Q: The target is a phage protein with this sequence: MEKSQFEELKNGVQEIIDLMVAKDTKAANNKLLEVSEKLDEFLDHTDEDDDLIEISKYQVLINQLFQKINPEEEGE

The starting antibody Fv, numbered sequentially along each chain, is: VH: QVQLQESGAGLVKPSETLSLTCGVAGGSISGNDWSWIRQPPGKGLEWIGEILLDLLTLYNPSLKSRVTISVDTSKSQFSLKLSSVTAADTAVYYCARVSNTDRNFGTFDYWGQGTLVTVSS VL: DIQMTQSPSILSASVGDRVTITCRASQSINGFLAWYQQKPGKAPTLVIYDASNLYSGVPSRFSGTESGTEFTLTISSLQPDDFATYYCQQSLAVRSTFGQGTKLEIK

Structure prediction before any mutation:
Amino acid sequence: MEKSQFEELKNGVQEIIDLMVAKDTKAANNKLLEVSEKLDEFLDHTDEDDDLIEISKYQVLINQLFQKINPEEEGE
Amino acid sequence: QVQLQESGAGLVKPSETLSLTCGVAGGSISGNDWSWIRQPPGKGLEWIGEILLDLLTLYNPSLKSRVTISVDTSKSQFSLKLSSVTAADTAVYYCARVSNTDRNFGTFDYWGQGTLVTVSS
Amino acid sequence: DIQMTQSPSILSASVGDRVTITCRASQSINGFLAWYQQKPGKAPTLVIYDASNLYSGVPSRFSGTESGTEFTLTISSLQPDDFATYYCQQSLAVRSTFGQGTKLEIK
């Protein structure tokens, strides 16, 4: 993967965080879904081990943000 | 088991930069989330900021203009720099691991022992 | 900012007592609430996460509950090792915040 593609992912995640700080939860969730879709696309088009490791870090980060934006349905 | 240890100068002059390092043993520095938390003597806990997976930093808005958190993977360390310090920055400084597992998300499950930094002329 | 308000500030109790410490959030935090124990000169240690889950190695006499924006930490039968300061923490917001602490001291 190109360095610019990872910078795109990083910028997307930063935008999600900025929207969360602004308390615009709907926009944050929409951006999260957009970044998640892009992340899946990068995963489909890469087979480099170092790139797969970095992609996996972004997957963890997206899941962390998802849980903050969409709190657990169990209520506890 | 993750082990954390703070190090750095315990005395800093006003207007200068406070600089601390947290040594990490028993875990991947770039595979985890790390935080700095401080406690003024006799007072409560204040979150300073955290670094997520060596990708992104989040800062307490009240400190954002003065704080930098960074990672040095070759030394298994992460760092805190706080510029333009005043007596209000005197505190015990803790480094901690931020849990990112499912239901334990966003809590601090491992802490260093803490280090007192005094800002004094 | 989500403010976390603890009560009481100081609680005096005897070994064997049942004690309850409360923490109130200024808005809904959807159960993103932890409790920490801190002894003098030591770092805090995690006791409860996700409002009601015991952290590994914590005795079963500790429990946590949630009702709306009010959270409680209960110690069912106080032991000598439990005298400490307790802090609640919310982790829903990007800026994590702590309650001001409750000092639990021997009567």
């Amino acid at each position: 993967m190109e360095k610019s593609q990872f910078e795109e992912l990083k910028n997307g995640v930063q935008e999600i965080i900025d929207l969360m700080v602004a308390k615009d939860t709907k926009a944050a969730n929409n951006k999260l879904l957009e970044v998640s879709e892009k992340l899946d696309e990068f995963l489909d088009h890469t087979d480099e081990d170092d790139d797969l490791i970095e992609i996996s870090k972004y997957q963890v980060l997206i899941n962390q943000l998802f849980q903050k934006i969409n709190p657990e349905e169990e209520g506890e | 088991q993750v082990q954390l240890q703070e190090s750095g100068a315990g005395l800093v002059k006003p207007s200068e930069t406070l600089s601390l390092t947290c040594g990490v043993a028993g875990g991947s520095i770039s595979g985890n989330d790390w935080s700095w938390i401080r406690q003024p003597p006799g007072k409560g806990l204040e979150w300073i900021g955290e670094i997520l997976l060596d990708l992104l930093t989040l800062y307490n808005p009240s400190l954002k203009s003065r704080v930098t958190i960074s990672v040095d993977t070759s030394k298994s360390q992460f760092s805190l720099k706080l510029s333009s310090v005043t007596a209000a920055d005197t505190a015990v400084y803790y480094c901690a691991r931020v849990s990112n597992t499912d239901r334990n998300f966003g809590t601090f499950d491992y802490w260093g022992q803490g280090t007192l930094v005094t800002v004094s002329s | 900012d989500i403010q976390m308000t603890q009560s009481p500030s100081i609680l005096s109790a005897s070994v064997g007592d049942r004690v309850t410490i409360t923490c109130r959030a200024s808005q809904s935090i959807n159960g993103f609430l932890a409790w920490y124990q801190q002894k003098p000169g030591k770092a805090p240690t995690l006791v409860i996460y996700d409002a009601s889950n015991l952290y590994s190695g914590v005795p079963s006499r500790f429990s946590g509950t949630e009702s709306g924006t009010e959270f409680t930490l209960t110690i069912s039968s106080l032991q000598p090792d439990d005298f400490a300061t307790y802090y609640c923490q919310q982790s829903l917001a990007v800026r994590s915040t702590f309650g001001q602490g409750t000092k639990l001291e021997i009567k």

A: All structures here are computer models, and the binding outcomes are predicted from them rather than measured.

Q: How does the first round, heavy S30Q in CDR-H1, turn out?

A: It ranks about level with the start, which remains the incumbent. Serine only grazes target Lys57, and the longer glutamine does no more.

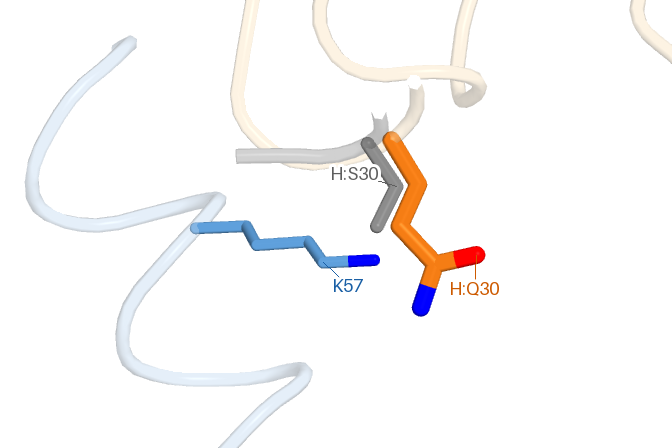
Heavy S30Q is shown near target Lys57, with the old side chain gray, the new one orange and the target residue blue. Dashes in these pictures mark polar contacts in a single prediction; the text follows the consensus of the predictions, so the two can differ.

Q: What about light V94M, in CDR-L3?

A: It ranks higher and becomes the incumbent. Valine rests against target Val21, whereas methionine reaches target Leu65 and Lys68. Light Asn30 also gains a hydrogen bond to the backbone of target Lys68, light Leu92 meets target Met20, and light Arg95 forms a salt bridge with target Asp18. A larger hydrophobic side chain may seat the light chain better.

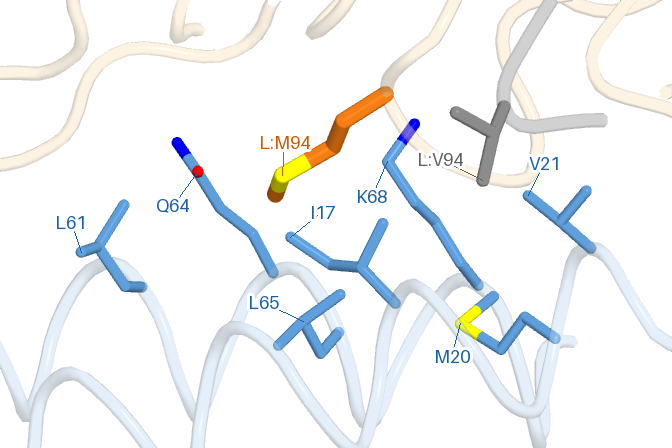
Light V94M is shown with target residues including Val21, Leu65 and Lys68.

Q: And light N30S, in CDR-L1?

A: It scores below the incumbent. Serine still touches target Pro71 but loses the hydrogen bond to target Lys68, probably because it is shorter. The recently gained contacts with target Met20 and Asp18 also disappear.

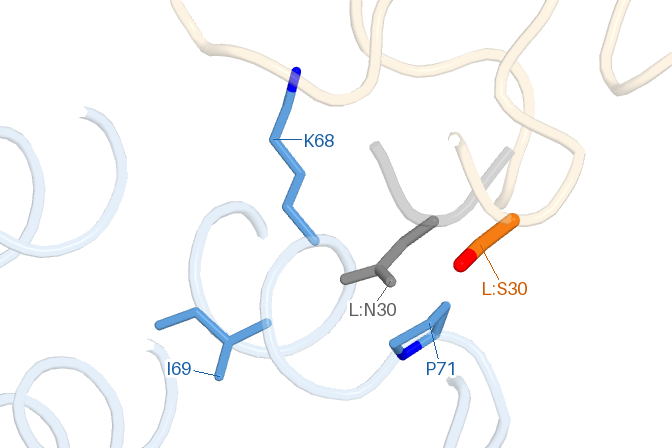
Light N30S is shown beside target Lys68, Ile69 and Pro71.

Q: What does light F32Y do in the same loop?

A: It is predicted to be tolerated, without displacing the incumbent. Either aromatic ring lies against target Lys68, and the added hydroxyl brings no evident benefit.

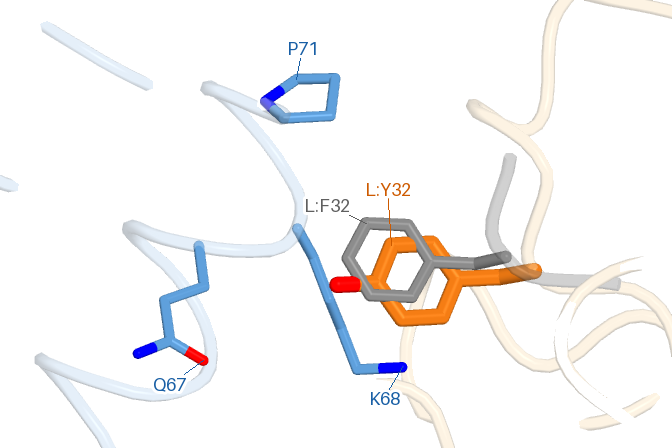
Light F32Y is shown with target Gln67, Lys68 and Pro71.

Q: How does light S91R, in CDR-L3, fare?

A: By the model, it is less likely to bind. Its backbone still hydrogen-bonds to target Lys68, but arginine brings a positive charge close to that lysine, so repulsion is a plausible cause.

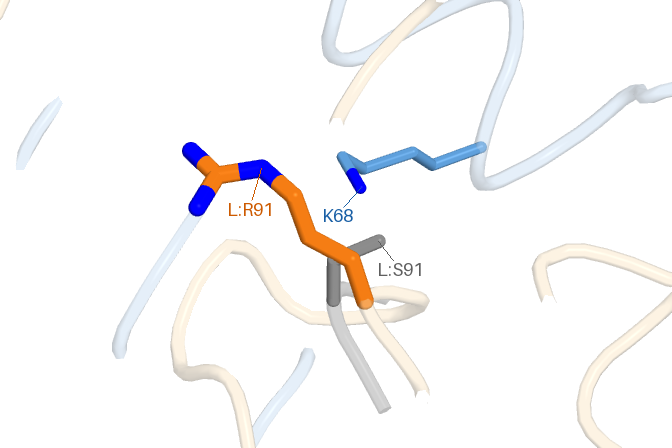
Light S91R is shown next to target Lys68.

Q: What happens with heavy L58I in CDR-H2, heavy G106E in CDR-H3 and light F32Q together?

A: They come out behind in the prediction. Isoleucine keeps leucine's contact with target Ile17. Glutamate finds no stable partner where glycine skimmed target Lys68, and glutamine only brushes that lysine, which phenylalanine lay against. Losing the ring may matter, but the mutations cannot be judged separately.

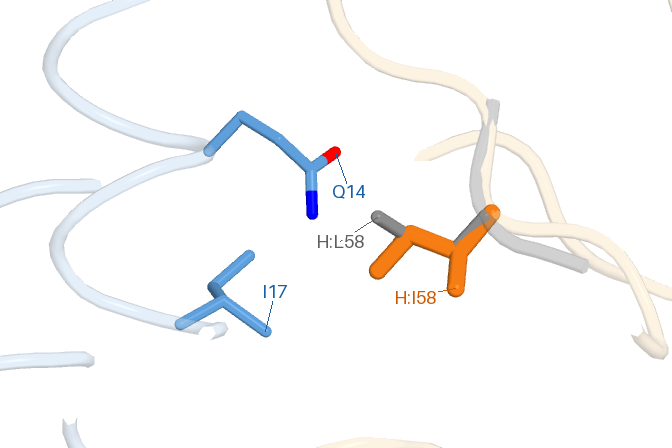
Heavy L58I is shown with target Gln14 and Ile17.

Q: And heavy L52I, L53V and L58H, all in CDR-H2?

A: That variant ranks far lower. In the incumbent, heavy Leu52 touches target Leu61, heavy Leu53 covers target Lys57, Val60 and Leu61, and heavy Leu58 meets target Ile17. The variant cannot be placed reliably, so disruption of this largely hydrophobic patch is only an inference.

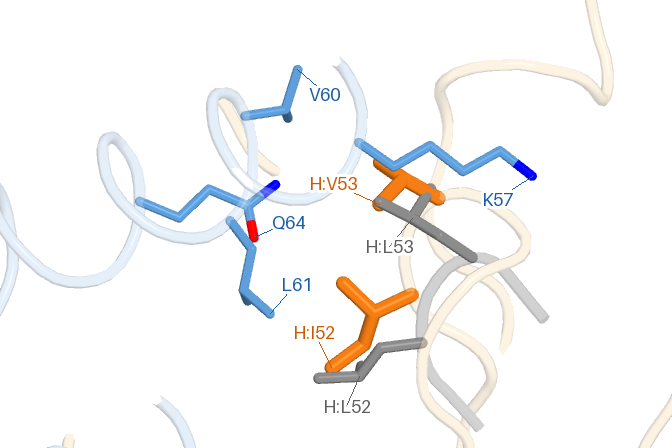
Heavy L53V and L52I are shown with target Lys57, Val60, Leu61 and Gln64.

Q: What about heavy L53I alone?

A: It is predicted to be severely damaging. Leucine supplies the packing just described plus a backbone hydrogen bond to target Lys57, while isoleucine yields no trustworthy arrangement of the complex. Both are hydrophobic, which points to shape: isoleucine, like valine in the previous round, branches next to the backbone and may fit poorly here.

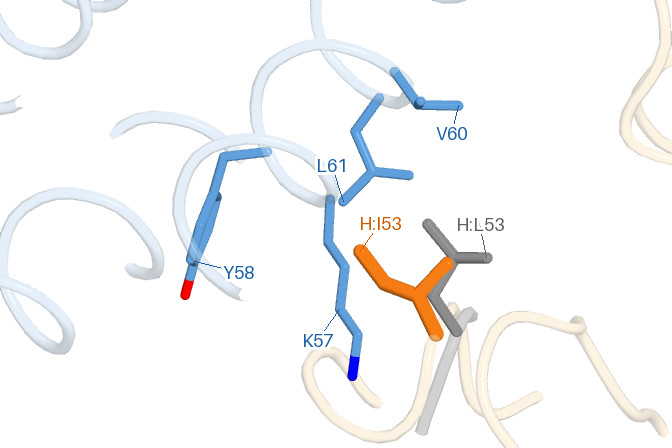
Heavy L53I is shown with target Lys57, Tyr58, Val60 and Leu61.

Q: Where does light A93L, in CDR-L3, land?

A: About even with the incumbent, which stays. Alanine skims target Ile17 and Val21, while leucine settles against Met20 and Val21. Light Leu92 meanwhile loses its contact with target Met20, so the gain may be merely an exchange.

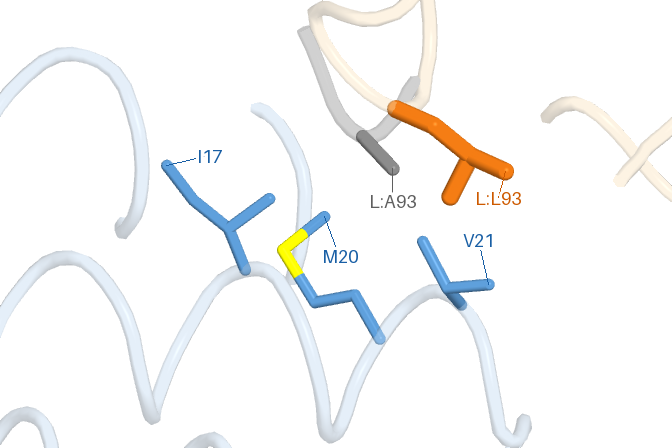
Light A93L is shown near target Ile17, Met20 and Val21.

Q: What comes of combining heavy L58V with light F32H and S91G?

A: The ranking hardly changes, and none is carried forward. Valine retains the contact with target Ile17, histidine loses the packing against target Lys68, and glycine keeps the backbone hydrogen bond to that lysine, which needs no side chain. The binder shifts on the target, with gains and losses elsewhere that may cancel.

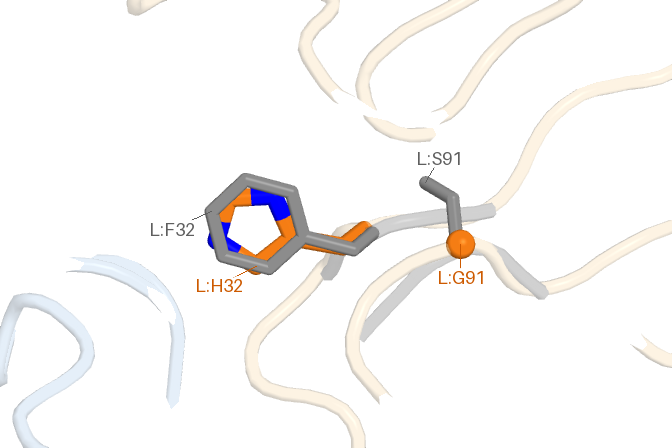
Light F32H and S91G are shown with the old binder laid onto the new pose.

Q: How about heavy L55Q in CDR-H2, with heavy G106W and light N30F?

A: This scores far below the incumbent. Beforehand, heavy Leu55 lies against target Glu54, Lys57 and Tyr58, heavy Gly106 grazes target Lys68, and light Asn30 bonds to that lysine's backbone. The variant's placement is too uncertain to assign contacts. Lost packing, added bulk or a lost hydrogen bond could each contribute.

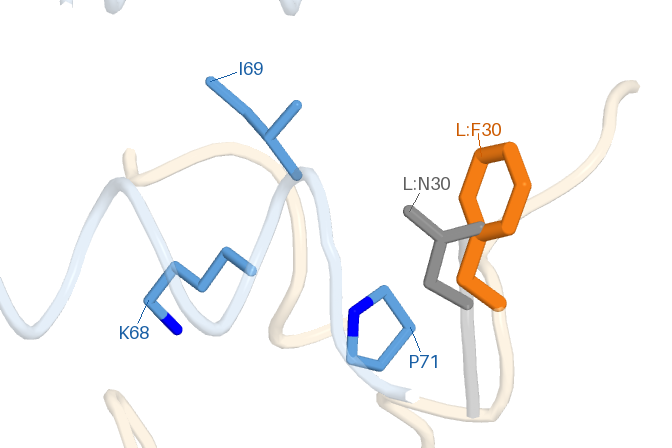
Light N30F is shown near target Lys68, Ile69 and Pro71, with the variant laid onto the earlier design's pose.

Q: What does heavy F105Y do in CDR-H3?

A: It scores on a par with the incumbent, so phenylalanine stays. Tyrosine keeps the packing against target Gln64 and Lys68 while giving up Gln67, suggesting that either ring serves.

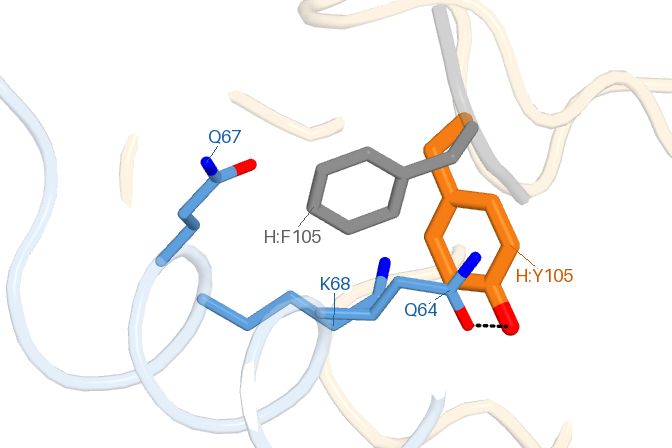
Heavy F105Y is shown with target Gln64, Gln67 and Lys68.

Q: And heavy L56I in CDR-H2, heavy N104D in CDR-H3 and light M94I?

A: Together they come out ahead in the prediction, and all three enter the incumbent. Heavy Ile56 keeps target Val13 but lets go of Lys10. Light Ile94 contacts target Met20 and Val21 in place of Leu65 and Lys68. Heavy residue 104 has no consistent partner before or after. Elsewhere, heavy Ser30 and Asp33 gain hydrogen bonds to target Lys57 and Gln64 respectively, while heavy Leu53 loses its bond to Lys57. No single mutation can take the credit.

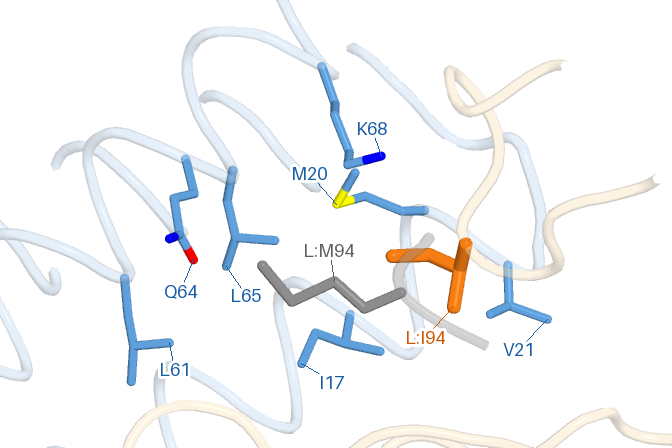
Light M94I is shown with target residues including Met20, Val21, Leu65 and Lys68.

Q: What follows from heavy I56V?

A: It ranks about the same, and isoleucine is retained. Valine keeps target Val13 and adds Ile17 and Leu61, so touching more residues need not lift a design.

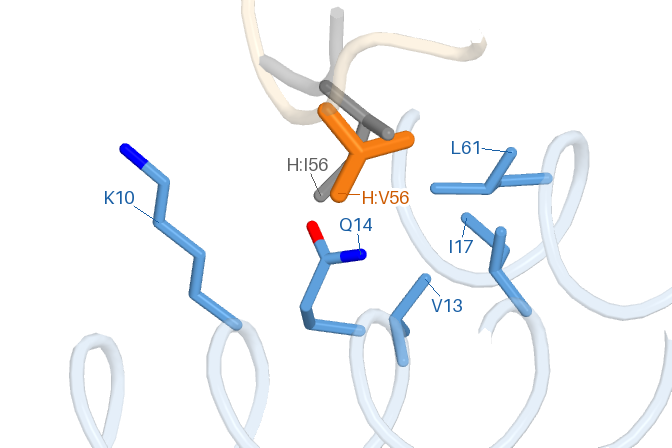
Heavy I56V is shown with target residues including Val13, Ile17 and Leu61.

Q: How does heavy S99L, in CDR-H3, compare?

A: It is predicted to be advantageous and joins the incumbent. Neither serine nor leucine holds a lasting contact with the target, so direct interactions do not explain this. Elsewhere, heavy Asn100 and Thr101 gain hydrogen bonds to target Gln64 as heavy Asp33 loses its own, and heavy framework Lys64 forms a salt bridge with target Asp18. Leucine may act indirectly by shaping the loop.

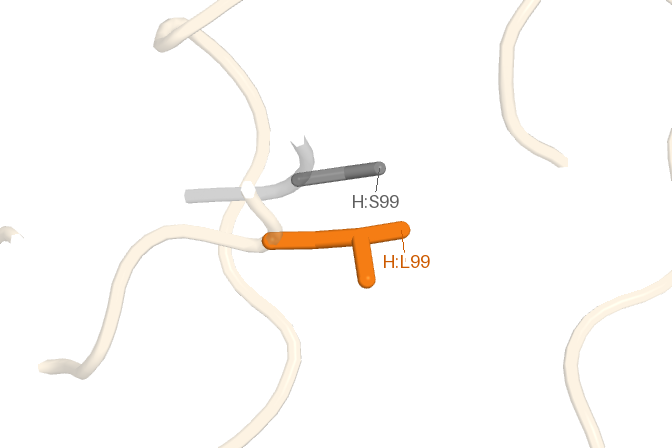
Heavy S99L is shown with no target residue close enough to be drawn.

Q: Which design ranks highest overall?

A: The one carrying heavy L56I, S99L and N104D with light V94I, relative to the start. It scores far above the starting design, and its interface is confidently predicted.

Its sequence is: VH: QVQLQESGAGLVKPSETLSLTCGVAGGSISGNDWSWIRQPPGKGLEWIGEILLDLITLYNPSLKSRVTISVDTSKSQFSLKLSSVTAADTAVYYCARVLNTDRDFGTFDYWGQGTLVTVSS VL: DIQMTQSPSILSASVGDRVTITCRASQSINGFLAWYQQKPGKAPTLVIYDASNLYSGVPSRFSGTESGTEFTLTISSLQPDDFATYYCQQSLAIRSTFGQGTKLEIK

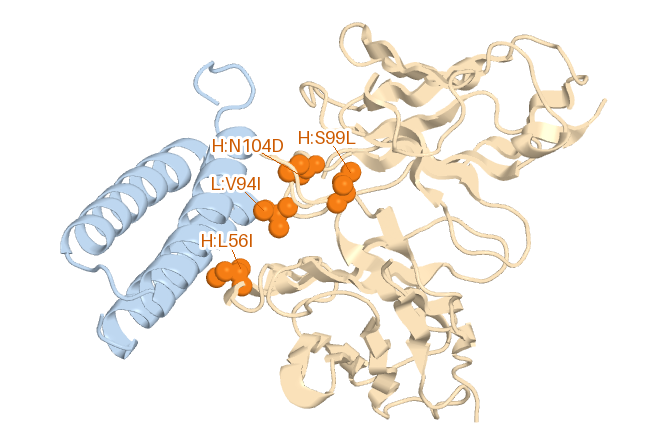
The whole final complex is shown with the target pale blue, the binder pale orange and side chains that differ from the start as orange spheres.

Q: What does this target want from a binder?

A: The predictions favor hydrophobic CDR-H2 side chains against the target's helices: leucines at heavy 52, 53 and 55 around target Lys57, Tyr58 and Leu61, and aliphatic residues at heavy 56 and 58 over target Val13 and Ile17. At light 94 they prefer methionine to valine, and the top design uses isoleucine against target Ile17, Met20 and Val21.

Around target Gln64 and Lys68, they favor aromatic rings at heavy 105 and light 32 alongside polar partners. In the final model, heavy Asn100 and Thr101 hydrogen-bond to target Gln64, while target Lys68 bonds to the backbone of light Ser91 and forms a salt bridge with heavy Asp104, a contact absent when that mutation first appears. Leucine is preferred to serine at heavy 99, apparently for indirect support.

The predictions argue most clearly against isoleucine at heavy 53, and also against arginine at light 91 and serine at light 30. Polar replacements for the CDR-H2 leucines and large residues at heavy 106 look risky too, though that evidence comes only from combined mutations.